Q: What surface of the target does this minibinder cover?

A: The target is a polymerase beta nucleotidyltransferase domain-containing protein from an uncultured Candidatus Thioglobus species. The binder lays its first and third helices across an exposed strand, between a hydrophobic helical patch and a region rich in arginine and lysine that also presents a tryptophan. All structures and binding changes here are computed predictions, not experimental observations.

Q: These are the sequences.

Target: MRISPEMRQYFKSACQNVEDKAFLFGSRANDSKRGGDIDVFILSNKHYDSDTVRTIRAKFMQKFGWQKLDLINWTFDEKNTFKDLVMDEAIEL

Starting binder: QRERIREALKKAESIFDRFEEIFEQYEATKPPDDEETEQYREMLEDIKEEFEEFYEEIEQSGDEDLRNSMVRFLRTQIDTMDDGIEFIQ

In silico complex, binder last:
Amino acid sequence: MRISPEMRQYFKSACQNVEDKAFLFGSRANDSKRGGDIDVFILSNKHYDSDTVRTIRAKFMQKFGWQKLDLINWTFDEKNTFKDLVMDEAIEL
Amino acid sequence: QRERIREALKKAESIFDRFEEIFEQYEATKPPDDEETEQYREMLEDIKEEFEEFYEEIEQSGDEDLRNSMVRFLRTQIDTMDDGIEFIQ
């Protein structure tokens, strides 16, 4: 896993509820040759509203500078093929 | 189906990579003059518009799994592009 301790803590603290979990996926989860994009998803019991997700991204950019951040919120129960693909290789933060 | 999701992800990545490349060129030319800044902004806006057309294509898809898989992710990418354009003076 290739993410700074500061970024890791940021996403963990960005979870809105105690039971929520943050995961890294994509190139940084799989120790790619380059750092590449930051790909994170947060699991929760209910979808966050769009303003919440937007705020998490905006504050990330303020703290770490603009960069490609793939931030997704899914519920624990929801099922779709993209979630299935990323869950196979995701690493909990 | 996984193939359709992988194809959609690859197309989104391709468009976003072009956005990121232009943004990096802008960063490398600091401080740009007003004309250069406007040119970079226009290029980024054009790429974002291409991405938004792709977003609409997915959103209007008859494939429910493709929409459920991709729409939230693509929206986040558009928001990131908006933030990048706002970083440009």
């Amino acid at each position: 896993m290739r993410i700074s301790p500061e970024m890791r803590q940021y996403f963990k603290s960005a979870c809105q509820n105690v039971e929520d979990k943050a995961f890294l996926f994509g190139s940084r989860a799989n120790d790619s040759k380059r750092g590449g994009d930051i790909d994170v998803f947060i699991l929760s019991n209910k979808h966050y509203d769009s303003d919440t997700v937007r705020t998490i991204r905006a504050k990330f950019m303020q703290k770490f500078g603009w960069q490609k951040l793939d931030l997704i919120n899914w519920t624990f129960d929801e099922k779709n093929t993209f979630k299935d693909l990323v869950m196979d290789e995701a690493i909990e933060l | 189906q996984r193939e359709r999701i992988r194809e959609a992800l690859k197309k989104a990545e391709s468009i976003f990579d072009r956005f990121e490349e232009i943004f990096e060129q802008y960063e490398a030319t600091k401080p740009p003059d007003d004309e250069e800044t406007e040119q970079y902004r226009e290029m980024l806006e054009d790429i974002k518009e291409e991405f938004e057309e792709f977003y609409e294509e997915i959103e209007q898809s008859g494939d429910e799994d493709l929409r459920n898989s991709m729409v939230r992710f693509l929206r986040t990418q558009i928001d990131t592009m908006d933030d990048g354009i706002e970083f440009i003076q």

With that binder as the template, what does Glu13Asn+Gln77Tyr do?

A: Predicted affinity is about the same, so the template stays. In helix 1, Asn13 removes a negative charge near target Asp37 and hydrogen-bonds to target Lys68. In helix 3, Tyr77 trades a hydrogen bond with target Asp70 for one with Lys68. Losses elsewhere, including binder Asp79's salt bridge to target Arg57, may offset these additions.

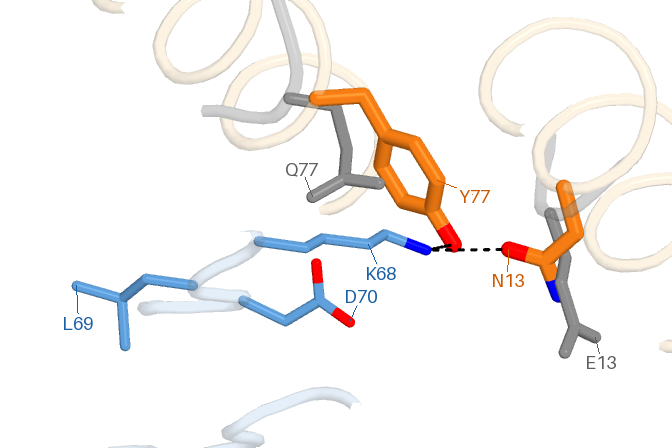
Glu13Asn+Gln77Tyr near target Lys68, Leu69 and Asp70, with old side chains gray, new ones orange and target residues blue. Throughout, dashed lines are the polar contacts of just the one model drawn; the discussion ignores those that don't recur across predictions.

Q: What about Ser69Arg+Thr76Asn, in helix 3?

A: It brings a large predicted loss and is dropped. In the template, Ser69 hydrogen-bonds to target Asn80 and the backbone of Thr81 and Phe82, while Thr76 bonds to the backbone of target Leu71. Arginine may be too bulky for serine's place, but the mutant cannot be positioned reliably, and neither change can be blamed alone.

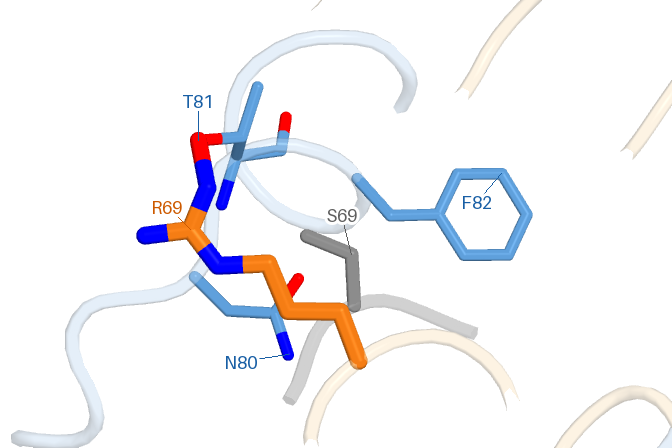
Ser69Arg beside target Asn80, Thr81 and Phe82.

Q: And Glu20Trp, in helix 1?

A: Computed binding goes up sharply, and this mutant becomes the template. Glu20 lies against target Lys68, but also near the like-charged Asp37. Tryptophan keeps the Lys68 contact and spreads over target Met61, Trp66 and Gln67. Burying a broad ring and relieving repulsion probably both help, even though binder Phe16 and Phe19 lose contact with target Trp66.

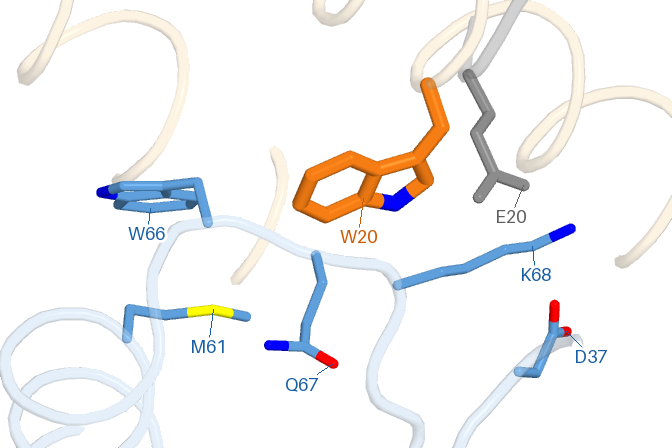
Glu20Trp with target Asp37, Met61, Trp66, Gln67 and Lys68.

Q: How does Ile5Val+Glu27Gln, in the same helix, fare?

A: The predicted effect is positive, and both changes are carried forward. The smaller Val5 still rests on target Thr81 and Phe82 but no longer reaches Leu85, while binder Arg2 gains contact with Thr81. Position 27 only grazes target Trp66, before and after. These contacts do not clearly explain the gain.

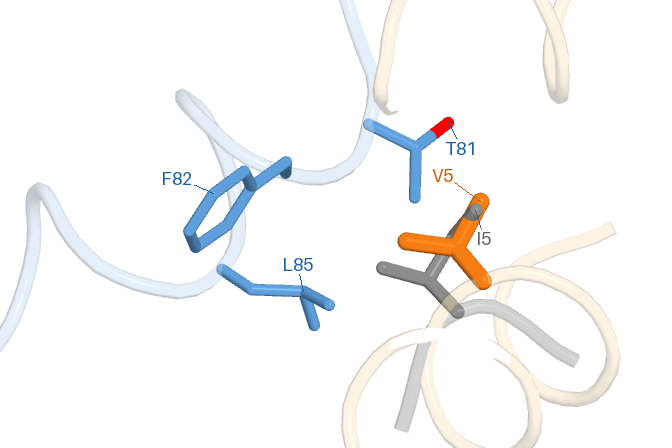
Ile5Val against target Thr81, Phe82 and Leu85.

Q: What happens with Arg6Phe?

A: Computed binding holds level, so Arg6 stays. This helix 1 arginine leans on target Leu85, whereas phenylalanine finds no lasting contact. A more hydrophobic side chain does not necessarily reach a nearby hydrophobic patch.

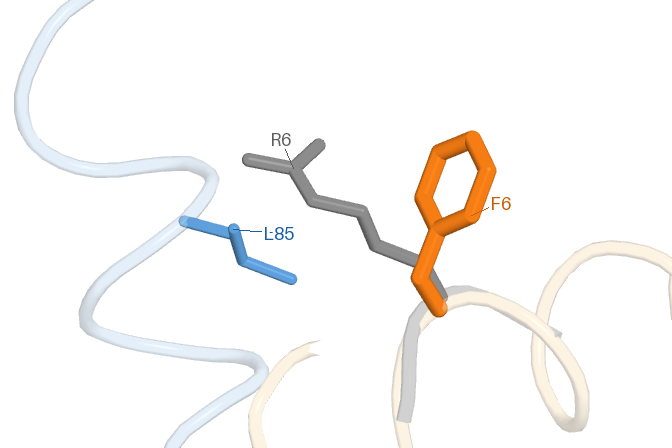
Arg6Phe near target Leu85.

Q: And Phe73Tyr, in helix 3?

A: The predicted effect is neutral, and the template keeps Phe73. Either ring sits on target Asp70, Ile72 and Phe82. Tyrosine adds a hydrogen bond to Asp70, which may only repay the cost of taking its hydroxyl out of water.

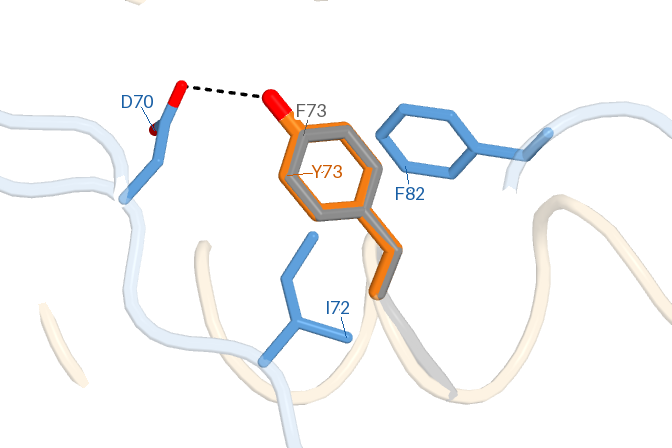
Phe73Tyr with target Asp70, Ile72 and Phe82.

Q: What does Glu24Asp do?

A: Predicted affinity hardly moves, and the change is not kept. Neither acid at this helix 1 position touches the target consistently, although binder Gln27 picks up a hydrogen bond to the backbone of target Trp66.

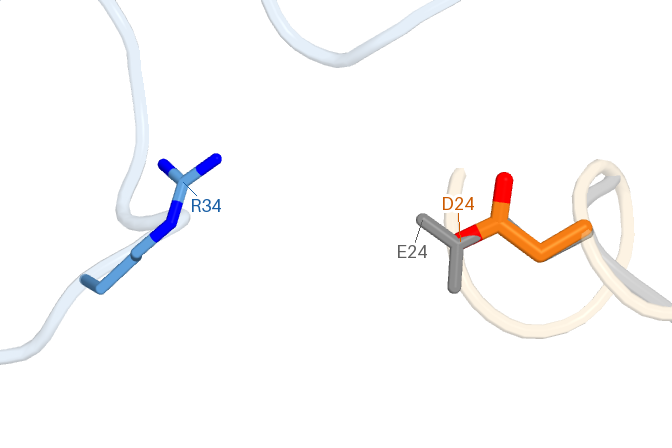
Glu24Asp shown with target Arg34.

Q: How about Phe16Ser, also in helix 1?

A: There is no clear predicted gain or loss, so Phe16 remains. Serine replaces the ring's packing against target Lys68 with a hydrogen bond, while binder Trp20 loses touch with target Met61. Lysine has both a hydrocarbon stem and a charged tip, which may let it accept either partner.

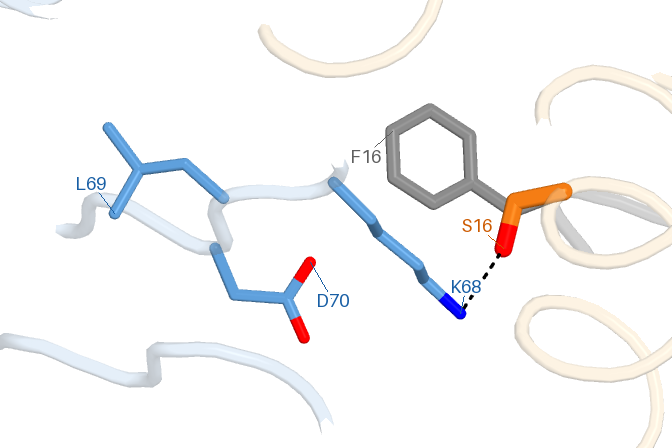
Phe16Ser beside target Lys68, Leu69 and Asp70.

Q: What comes of Phe73Tyr+Thr80Ala?

A: Computed binding is essentially unchanged, and the template stands. Tyr73 covers the same residues as phenylalanine. Further along helix 3, Ala80 gives up threonine's hydrogen bond to target Arg57 but still lies against it, suggesting that the bond is dispensable.

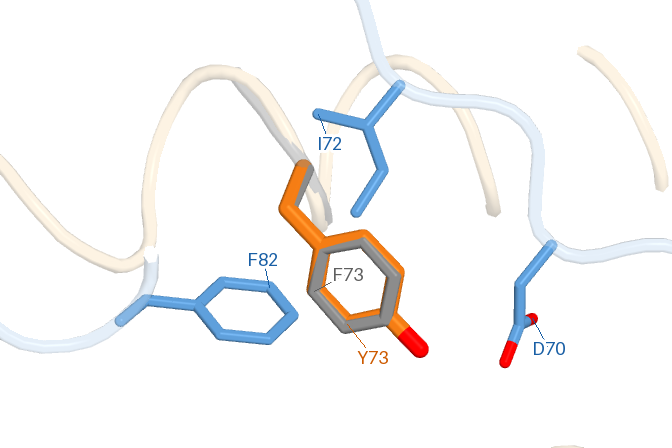
Phe73Tyr, from the double mutant, against target Asp70, Ile72 and Phe82.

Q: And Arg6Lys+Asp65Ser?

A: The predicted effect is negligible, and neither is adopted. Lys6 preserves the contact with target Leu85, and Ser65, in helix 3, preserves the hydrogen bond to target Thr81. Binder Asn68 gains a backbone hydrogen bond to target Asn80, while binder Ser69 and Phe73 shed some contacts.

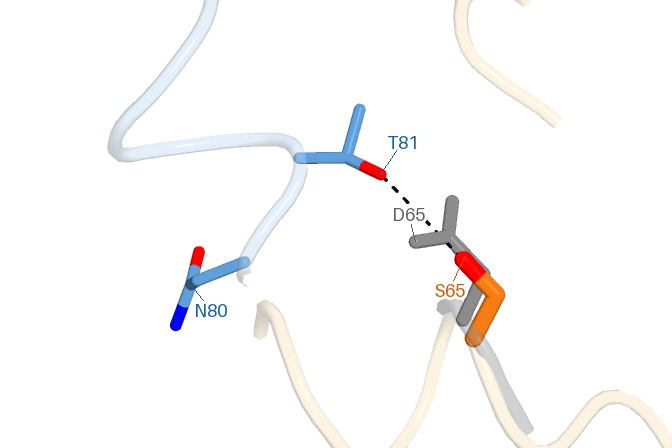
Asp65Ser near target Asn80 and Thr81.

Q: What about Phe16Leu+Asp79Thr?

A: Predicted affinity stays about where it is, as does the template. Leu16 only brushes target Lys68 and Asp70, whereas phenylalanine rests on Lys68. Thr79, in helix 3, still touches target Arg54 but cannot form aspartate's salt bridge. New contacts elsewhere, such as binder Val5 with target Leu85, may compensate.

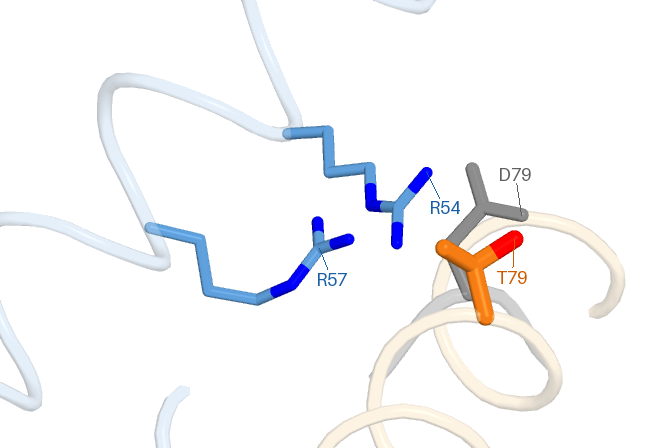
Asp79Thr with target Arg54 and Arg57.

Q: How does Gln27Arg+Gln77Tyr compare?

A: Computed binding is much the same, so both are set aside. Arg27 settles against target Trp66 and Tyr77 hydrogen-bonds to target Asp70, where the glutamines make only glancing contact. Perhaps cancelling this, binder Trp20 slips from target Met61 and binder Asp79 loses its salt bridge to target Arg54.

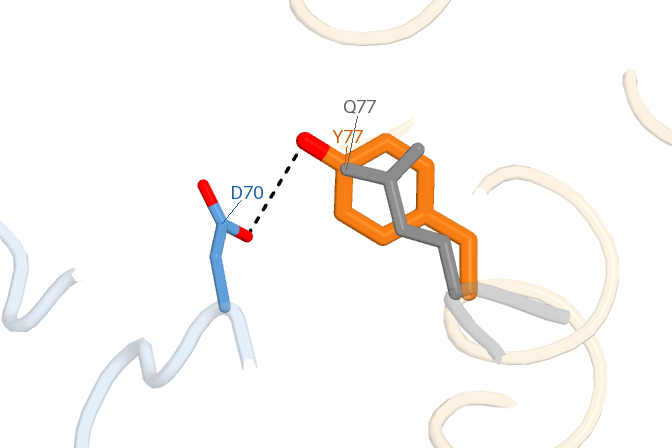
Gln77Tyr beside target Asp70.

Q: And Phe51His+Asp65Asn?

A: Predicted affinity increases, making this the new template. Position 51, in helix 2, has no persistent target contact with either side chain. Asn65 keeps the hydrogen bond to target Thr81 without aspartate's charge. Binder Phe16 gains contact with target Asp70, and binder Asn68 a backbone bond to target Asn80, while binder Ser69 and Arg2 lose some contacts. Similar shifts around Asn80 accompany Arg6Lys+Asp65Ser without benefit, so the cause is unclear.

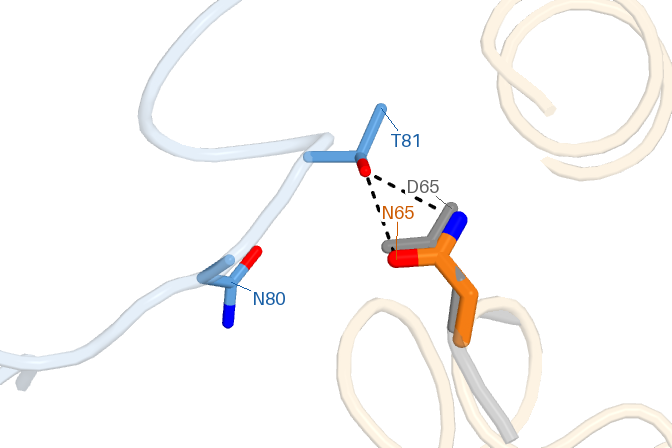
Asp65Asn near target Asn80 and Thr81.

Q: What does Asp79Ser+Phe87Gln, in helix 3, do?

A: The predicted effect is neutral, leaving the template as it is. Ser79 exchanges the salt bridge with target Arg54 for a hydrogen bond to target Arg57, and Gln87 lies on target Trp66 as phenylalanine does. Again, position 79 seems not to need a charge.

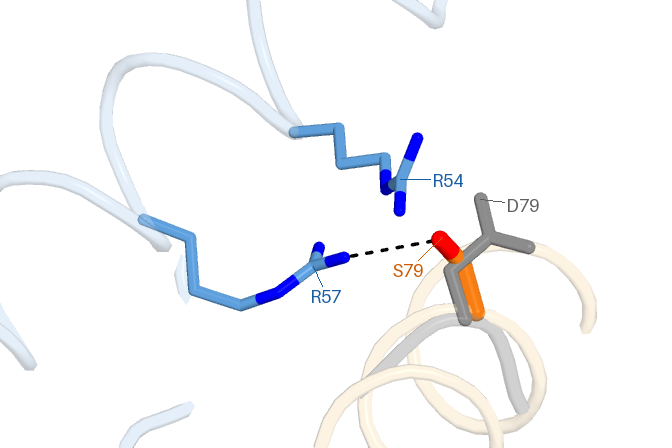
Asp79Ser with target Arg54 and Arg57.

Q: What about Asp17Gln+Gly84Trp?

A: Computed binding goes down, and the mutant is discarded. In helix 1, Gln17 removes a like charge near target Asp37 but reduces a salt bridge with target Lys68 to a hydrogen bond. In helix 3, Trp84 presses on target Trp66, which glycine scarcely reaches, and binder Trp20 loses target Met61. Either the missing charge pair or crowding by the new ring could be responsible.

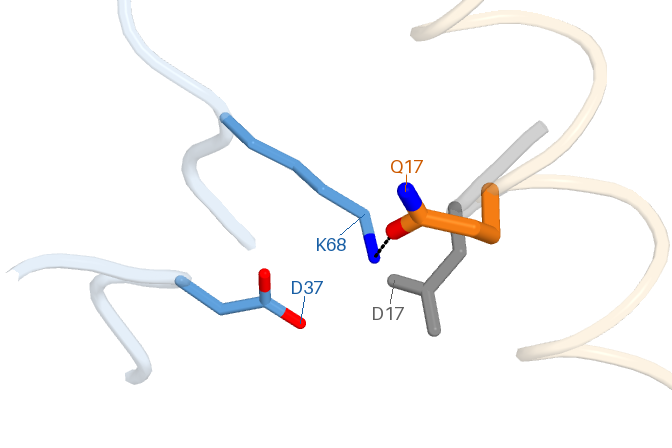
Asp17Gln with target Asp37 and Lys68.

Q: And Val5Gln+Asp83Ala?

A: The predicted effect is negative, so neither is kept. Gln5 reaches target Leu85 as well as Thr81 and Phe82, but puts a polar amide on a largely hydrophobic patch. Ala83, in helix 3, forfeits salt bridges to target Arg54 and Arg57 and merely skims Trp66. Both changes are plausible causes.

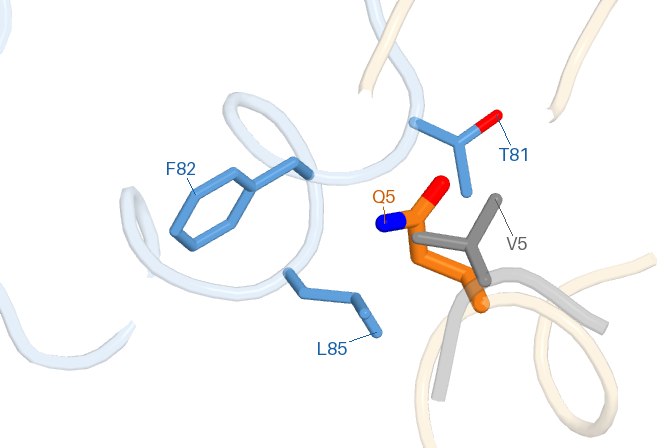
Val5Gln against target Thr81, Phe82 and Leu85.

Q: Which design comes out best overall?

A: The one carrying Ile5Val+Glu20Trp+Glu27Gln+Phe51His+Asp65Asn, with a large predicted gain over the start and a confidently modelled interface.

Its sequence is: QRERVREALKKAESIFDRFWEIFEQYQATKPPDDEETEQYREMLEDIKEEHEEFYEEIEQSGDENLRNSMVRFLRTQIDTMDDGIEFIQ

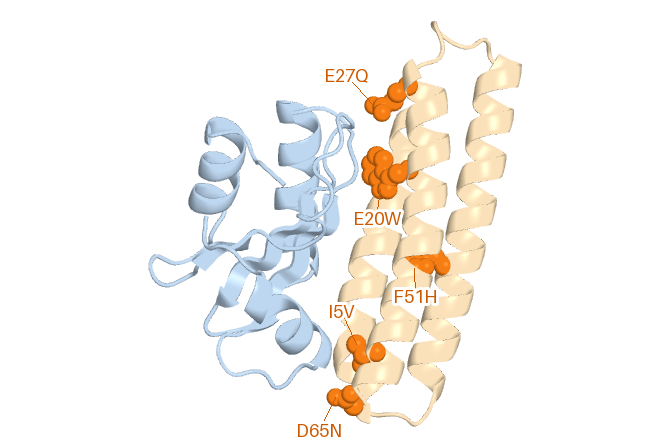
The final complex, with the target pale blue, the binder pale orange and side chains that differ from the start as orange spheres.

Q: What does this target want from a binder?

A: The predictions most clearly favor tryptophan over glutamate at binder position 20, covering target Met61, Trp66, Gln67 and Lys68. Around target Phe82, the favored design has hydrophobic Val5 and Leu9, plus an aromatic ring at 73. Binder Asn65 and Ser69 supply compact hydrogen-bonding groups for target Thr81, and binder Arg72 bonds to target His47 and the Asn73 backbone. Acids at binder 17 and 83 pair with target Lys68 and with Arg54 and Arg57, respectively, while binder positions 6, 16 and 79 are more forgiving.

The predictions disfavor a bulky residue at 69 with Thr76 replaced, losing the acid at 17 with added bulk at 84, and losing the acid at 83 with a polar residue at 5, though each warning rests on a paired change. An extra hydrogen bond alone, as with Tyr73, need not raise predicted affinity.